The site on Extracellular matrix regulatory protein A mixes nonpolar side chains with acidic and basic ones, spread over strands, helices and loops. A binder has to cover a greasy surface while living with charges of both signs, and the starting point here is a helical minibinder of 63 residues. All structures and outcomes are computed with a model, and none is measured.

Target: MTIKLINIGFGNIISANRMISIVSPESAPIKRMIQDARDRGMLIDATYGRRTRAVVVMDSDHIILSAVQPETVAHRLSVKEEIMDEGQG

Starting binder: SFSREEYREWARKFRRLARKWVRQVKRGEMSKEELRELLRAQIVVPVGRPEYKKIREEVLREA

Computed backbone of the complex, before any changes:
Amino acid sequence: MTIKLINIGFGNIISANRMISIVSPESAPIKRMIQDARDRGMLIDATYGRRTRAVVVMDSDHIILSAVQPETVAHRLSVKEEIMDEGQG
Amino acid sequence: SFSREEYREWARKFRRLARKWVRQVKRGEMSKEELRELLRAQIVVPVGRPEYKKIREEVLREA
């Protein structure tokens, strides 16, 4: 079993194996999904006050908000672990 | 990329999530066009071109 770890901004690390989906927060159905997770205490805000750029859906029904663009997170899935992103923000 | 088992687990979880979206379309809470955009905006872990394309088509057909 291999666990792949992904930085989704500001040193927040998630397991790629537990991730279902990464999407932009622009569409109404995603905004509804975020609000539902917030109401149920299942929302993890990893933006540190920055604009939400990516919404990560986890297999635990948690929704994680990230300030890293969805395309950047996807790129990190296919490259090495040492990604320096401390200058974003 | 994903092992074959990881891919199957992901597909099962994604189909469960997508069924919730299909129900939203059927209840008038989301348009089919919104679902299509949502499905196209997905950046899925296996980035599965053939596998995800089939799932996307299946979901849109059901909605």

Substitutions are always in the binder, and target residues are labelled as such. Each variant is made from the best design so far, called the parent, and compared with it.

E34M/I43A changes a second-helix glutamate that grazes target A28 and P29, and a loop isoleucine that pairs backbones with target I22 and packs against target P70, E71 and A74. The complex is predicted to be more loosely bound. The model cannot place it reliably, so new contacts are unknown, though alanine is probably too short to replace the isoleucine's packing.

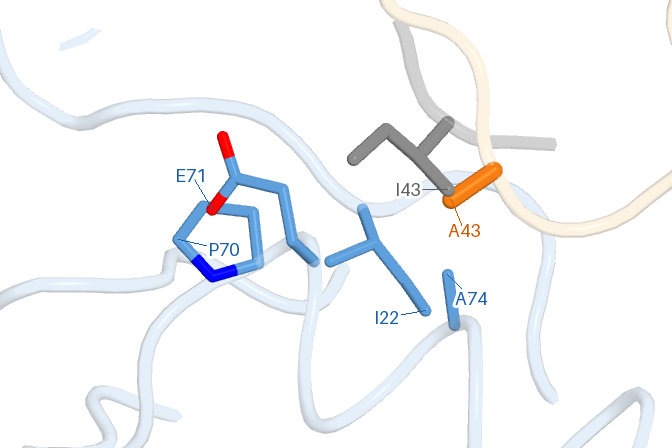
I43A near target I22, P70, E71 and A74, with the old side chain gray, the new one orange and target residues blue. These views use one predicted model apiece and draw its polar contacts as dashes; a bond that most other predictions lack is treated as absent in the text.

L17Y/A41K replaces two lightly engaged residues: first-helix L17 brushes target I20, M33 and V57, and second-helix A41 brushes target I22 and V23. Against the parent, it likely wins on predicted binding. Y17 packs against target I20 and V57, while K41 stays marginal. The larger ring plausibly fills space that leucine leaves open, outweighing a new approach of binder K20 to the like-charged target R40. Both substitutions are kept.

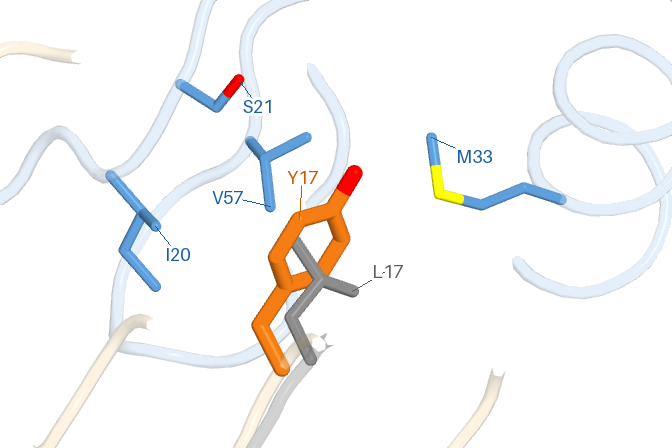
L17Y beside target I20, S21, M33 and V57.

Y17I/Q42I removes that ring from target I20 and V57, along with a loop glutamine that hydrogen-bonds to target S21 and rests on target V23. The model rates it a poorer binder than the parent and finds no dependable pose. Isoleucine has neither the ring's reach nor the amide's hydrogen bond, and either loss could matter.

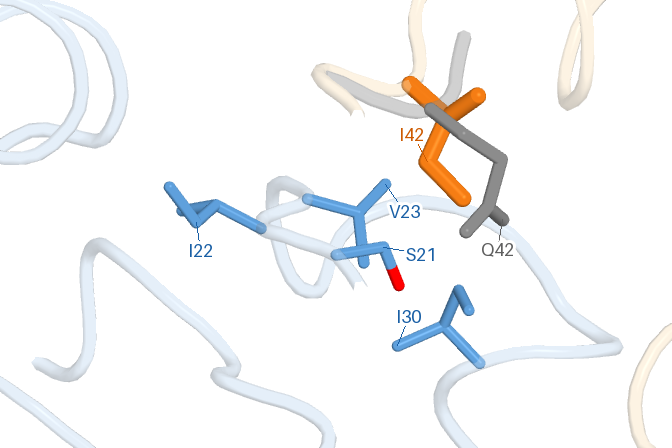
Q42I with target S21, I22, V23 and I30.

Q24E/V45P alters a first-helix glutamine at the edge of target R32 and a loop valine lying against target M19. We'd expect binding to be much stronger than the parent's. E24 forms a salt bridge with target R32, P45 keeps the contact with target M19, and binder V47 now packs against target L77. Charge pairing and a stiffer loop may both contribute. This becomes the parent.

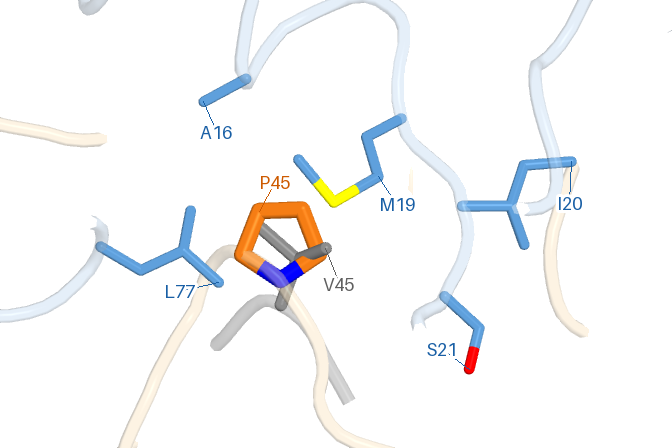
V45P among target A16, M19, I20, S21 and L77.

I43E/P45A changes the isoleucine on target I22, P70 and A74 and the proline on target M19. The predicted outcome is a large loss of binding. E43 retains the backbone pairing but gives up target A74 and brings its negative charge near target E71. A45 only skims target A74 and L77, and binder V47 leaves target L77. Repulsion and a slacker loop are reasonable explanations.

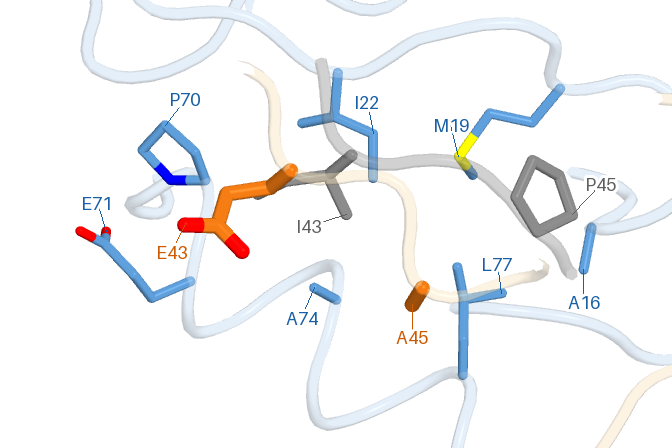
I43E/P45A with target M19, I22, P70, E71, A74 and L77.

In K13D/Q42M/P45V, first-helix K13 starts out salt-bridged to target D59, packed against target I20 and close to target R18. Q42 hydrogen-bonds to target S21, and P45 touches target M19. The modelled complex seems far more loosely bound, and its arrangement is uncertain. Aspartate would put an acid opposite target D59, methionine cannot reproduce the amide's hydrogen bond, and valine frees the loop backbone.

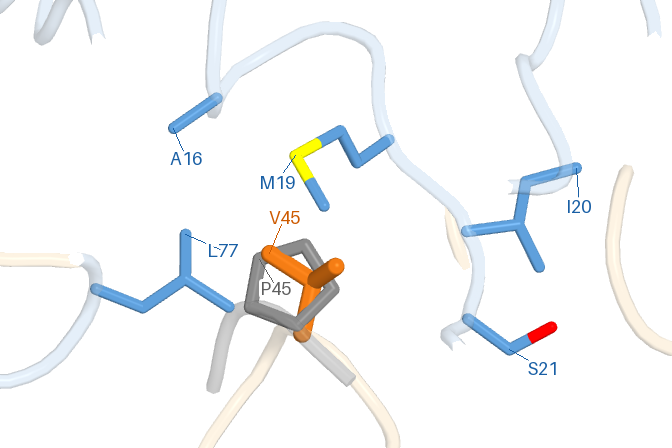
P45V near target A16, M19, I20, S21 and L77.

F2L/S31T/V44P involves peripheral loop positions: F2 grazes target A16, S31 has no lasting partner, and V44 brushes target I20, S21 and L77. It likely loses to the parent on computed binding. L2 and T31 make no persistent contact, P44 remains marginal, and binder V47 comes off target L77. Proline at 44 may bend the loop unfavorably.

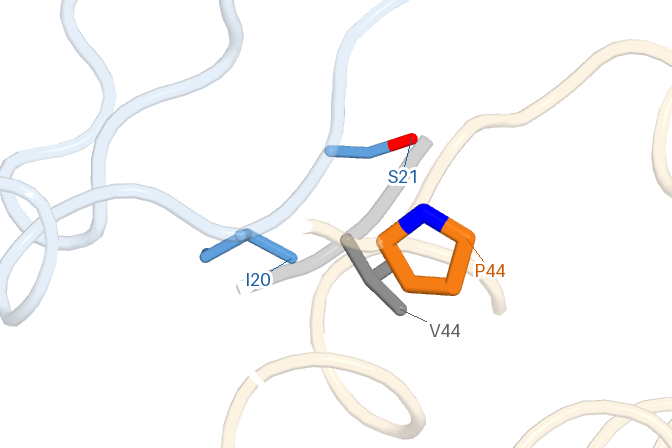
V44P beside target I20 and S21.

F2P/E24K/P45Q replaces the phenylalanine near target A16, the glutamate paired with target R32 and the proline on target M19. The prediction is a far poorer binder than the parent. K24 confronts target R32 with another positive charge, a likely cost. P2 has no stable contact, Q45 only skims target A74 and S78, and binder V47 again loses target L77.

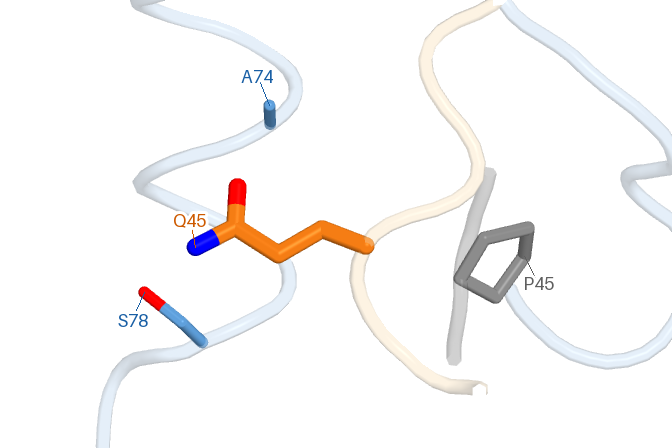
P45Q near target A74 and S78, with the old binder laid onto the new pose.

In K20R/W21F/M30I, first-helix K20 has no consistent partner, its neighbor W21 covers target P29, I30 and M33, and loop residue M30 rests on target P29. We'd expect stronger binding than the parent's. R20 lies against target M33 and forms a salt bridge with target D36. F21 keeps target P29 and I30, and binder I30 keeps target P29. The arginine is the most visible addition, perhaps helped by the smaller ring making room at target M33. All three are carried forward.

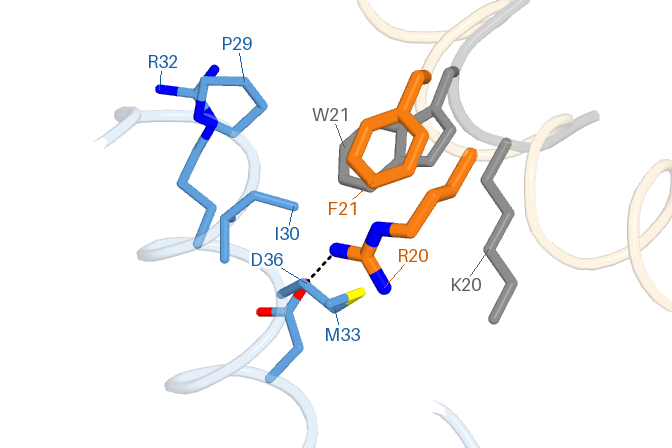
W21F and K20R with target P29, I30, R32, M33 and D36.

Y7F/I55L changes residues in the first and third helices, neither in sustained contact with the target. The computed outcome is no real change in binding. The new side chains also stay off the interface, as might be expected of conservative swaps there, and the parent is retained.

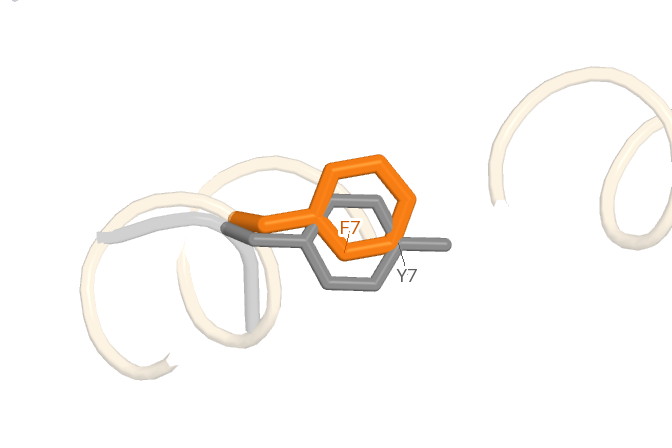
Y7F, with no target residue close enough to be drawn.

Y17E/P45L replaces the tyrosine, now nestled against target I20, S21, M33 and V57, and the proline, now only lightly touching target A16, M19, I20 and L77. The complex is predicted to be much more loosely bound, with no trustworthy pose. Burying a carboxylate in this largely nonpolar patch should be costly, and losing the proline may add to that.

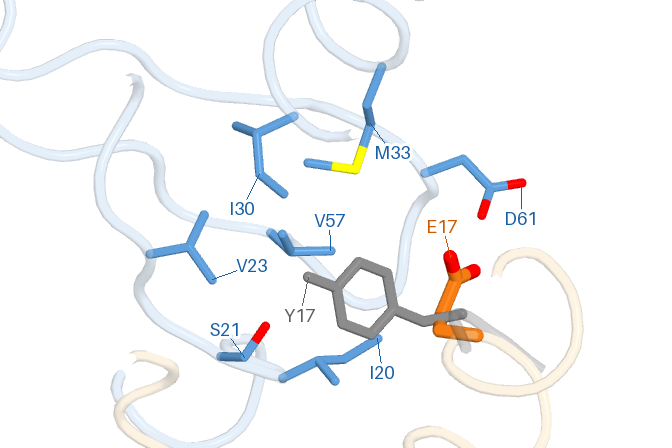
Y17E with target I20, S21, M33, V57 and D61.

R16A/L38K changes a first-helix arginine salt-bridged to target D61 and a second-helix leucine packed against target P29 and I30. It likely loses heavily on predicted binding. The model settles on no clear placement, but alanine cannot make the salt bridge, and lysine would bring charge onto a greasy surface.

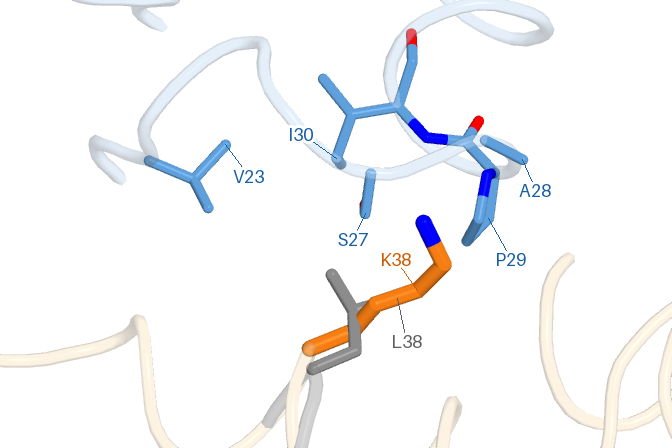
L38K near target V23, P29 and I30, with the variant laid onto the earlier design's pose.

K13R/F14N/F21I touches three first-helix residues: K13 on target I20 and D59, F14 on target I20, and F21 on target P29 and I30. The model makes it a much poorer binder than the parent and leaves its docking unresolved. Arginine preserves the charge, so the loss of two aromatic rings is the more plausible cause.

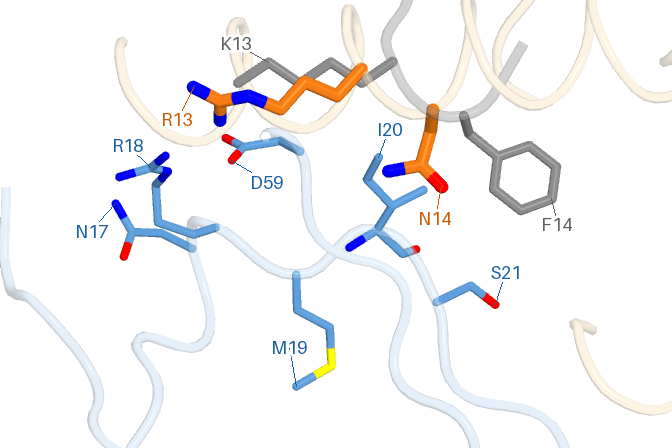
K13R and F14N near target R18, I20 and D59, with the variant laid onto the earlier design's pose.

K13Y/R20K replaces the lysine paired with target D59 and the arginine paired with target D36. We'd expect binding to be far weaker than the parent's. Y13 still packs against target I20 and D59 but forms no salt bridge. K20 loses target D36 and M33 and sits near the positive target R40. Both lost ion pairs probably count, and the right charge alone appears insufficient at 20.

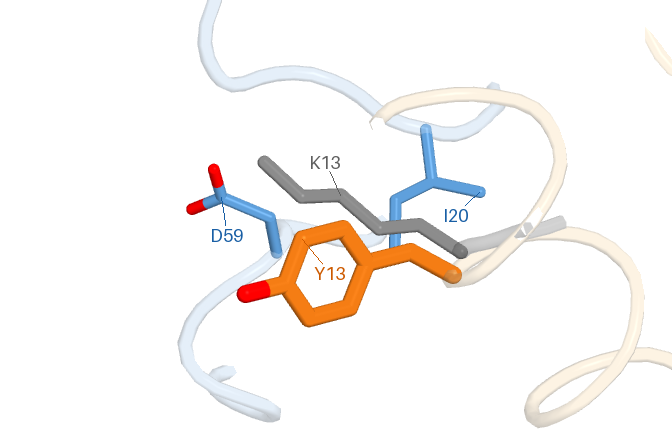
K13Y beside target I20 and D59.

F21L/P46I changes the ring on target P29 and I30 and a loop proline on target L77. The predicted outcome is a loss of binding. L21 merely grazes target P29, and I46 moves to target N17. New packing appears elsewhere, with binder F2 on target N17, E24 on target P29 and P45 on target L77, but apparently does not make up for the loss.

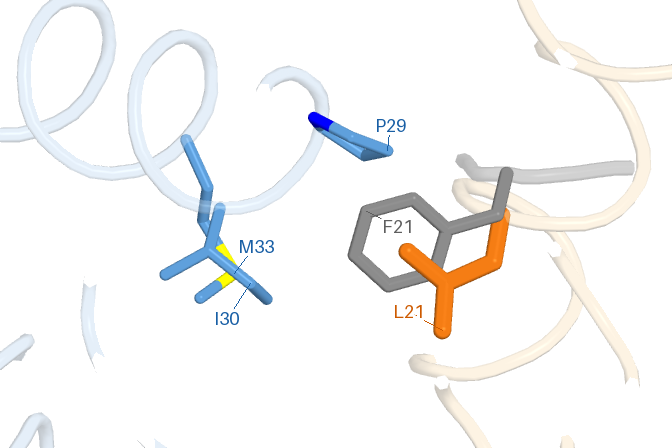
F21L with target P29, I30 and M33.

I43V/R49N shortens the isoleucine on target I22, P70 and A74 and replaces a loop arginine with no regular partner. The modelled complex seems more loosely bound. V43 keeps the backbone pairing and adds a backbone hydrogen bond to target S21, but no longer packs against target P70. N49 stays off the interface, so the missing carbon at 43 is the likelier cause.

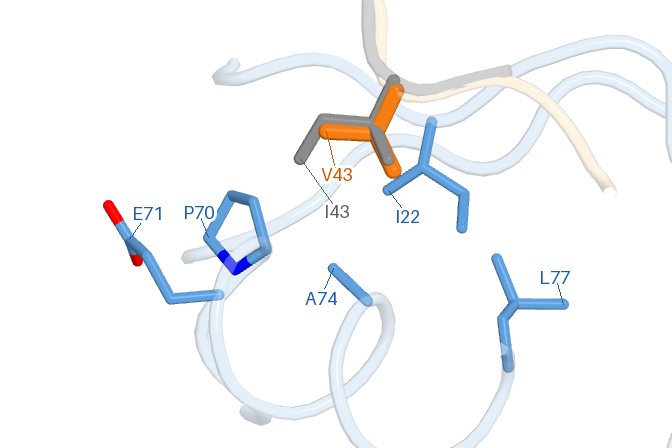
I43V among target I22, P70, E71, A74 and L77.

L38F/P46L/R49V changes the leucine on target P29 and I30, the proline on target L77 and the unengaged arginine. It likely loses to the parent by a wide margin in computed binding. F38 keeps the leucine's partners, but binder F21 loses target I30, which suggests crowding. Neither L46 nor V49 holds a contact, so the proline's packing is gone too.

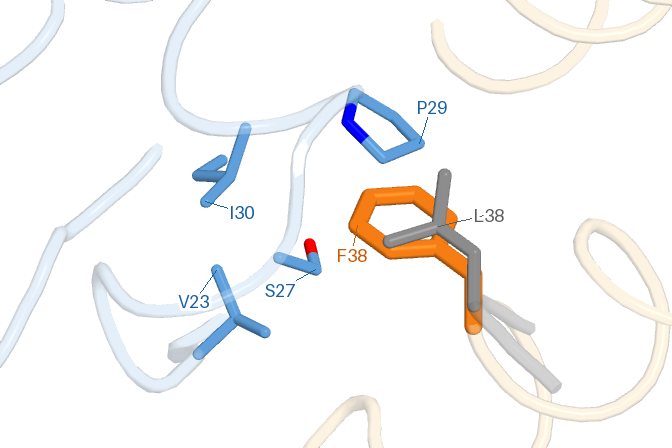
L38F near target V23, S27, P29 and I30.

The best design overall carries L17Y/K20R/W21F/Q24E/M30I/A41K/V45P. It is predicted to bind far better than the start, and the model is confident of its interface.

Final binder: SFSREEYREWARKFRRYARRFVREVKRGEISKEELRELLRKQIVPPVGRPEYKKIREEVLREA

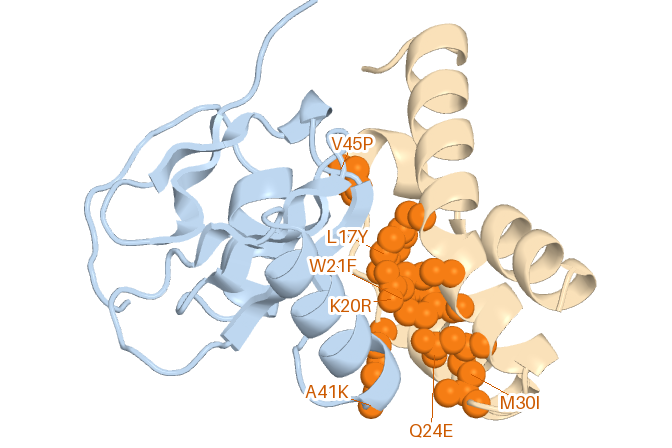
The final complex, with the target pale blue, the binder pale orange and side chains that differ from the start as orange spheres.

The predictions favor a first helix with a nonpolar center and matched charges around it, although every variant combines substitutions and individual roles are inferred. Binder F14 and Y17 cover target I20, with the tyrosine extending to target M33 and V57, while W10 hydrogen-bonds to the backbone of target I20. Target P29 and I30 suit an aromatic ring at binder 21 and leucine at 38, with binder I30 adding cover on target P29. The favored charge pairs are binder K13 with target D59, R16 with target D61, R20 with target D36, and E24 with target R32.

In the binder's loop, the predictions favor glutamine at 42 for target S21, and isoleucine at 43 to pair backbones with target I22 and reach target P70 and A74. Prolines are preferred at 45, probably for loop shape, and at 46, against target L77. They disfavor like charges facing target R32, D59 or E71, charged residues at binder 17 or 38, smaller side chains at 43, aliphatic replacements for the rings at 17 and 21, extra bulk at 38, and proline at 44.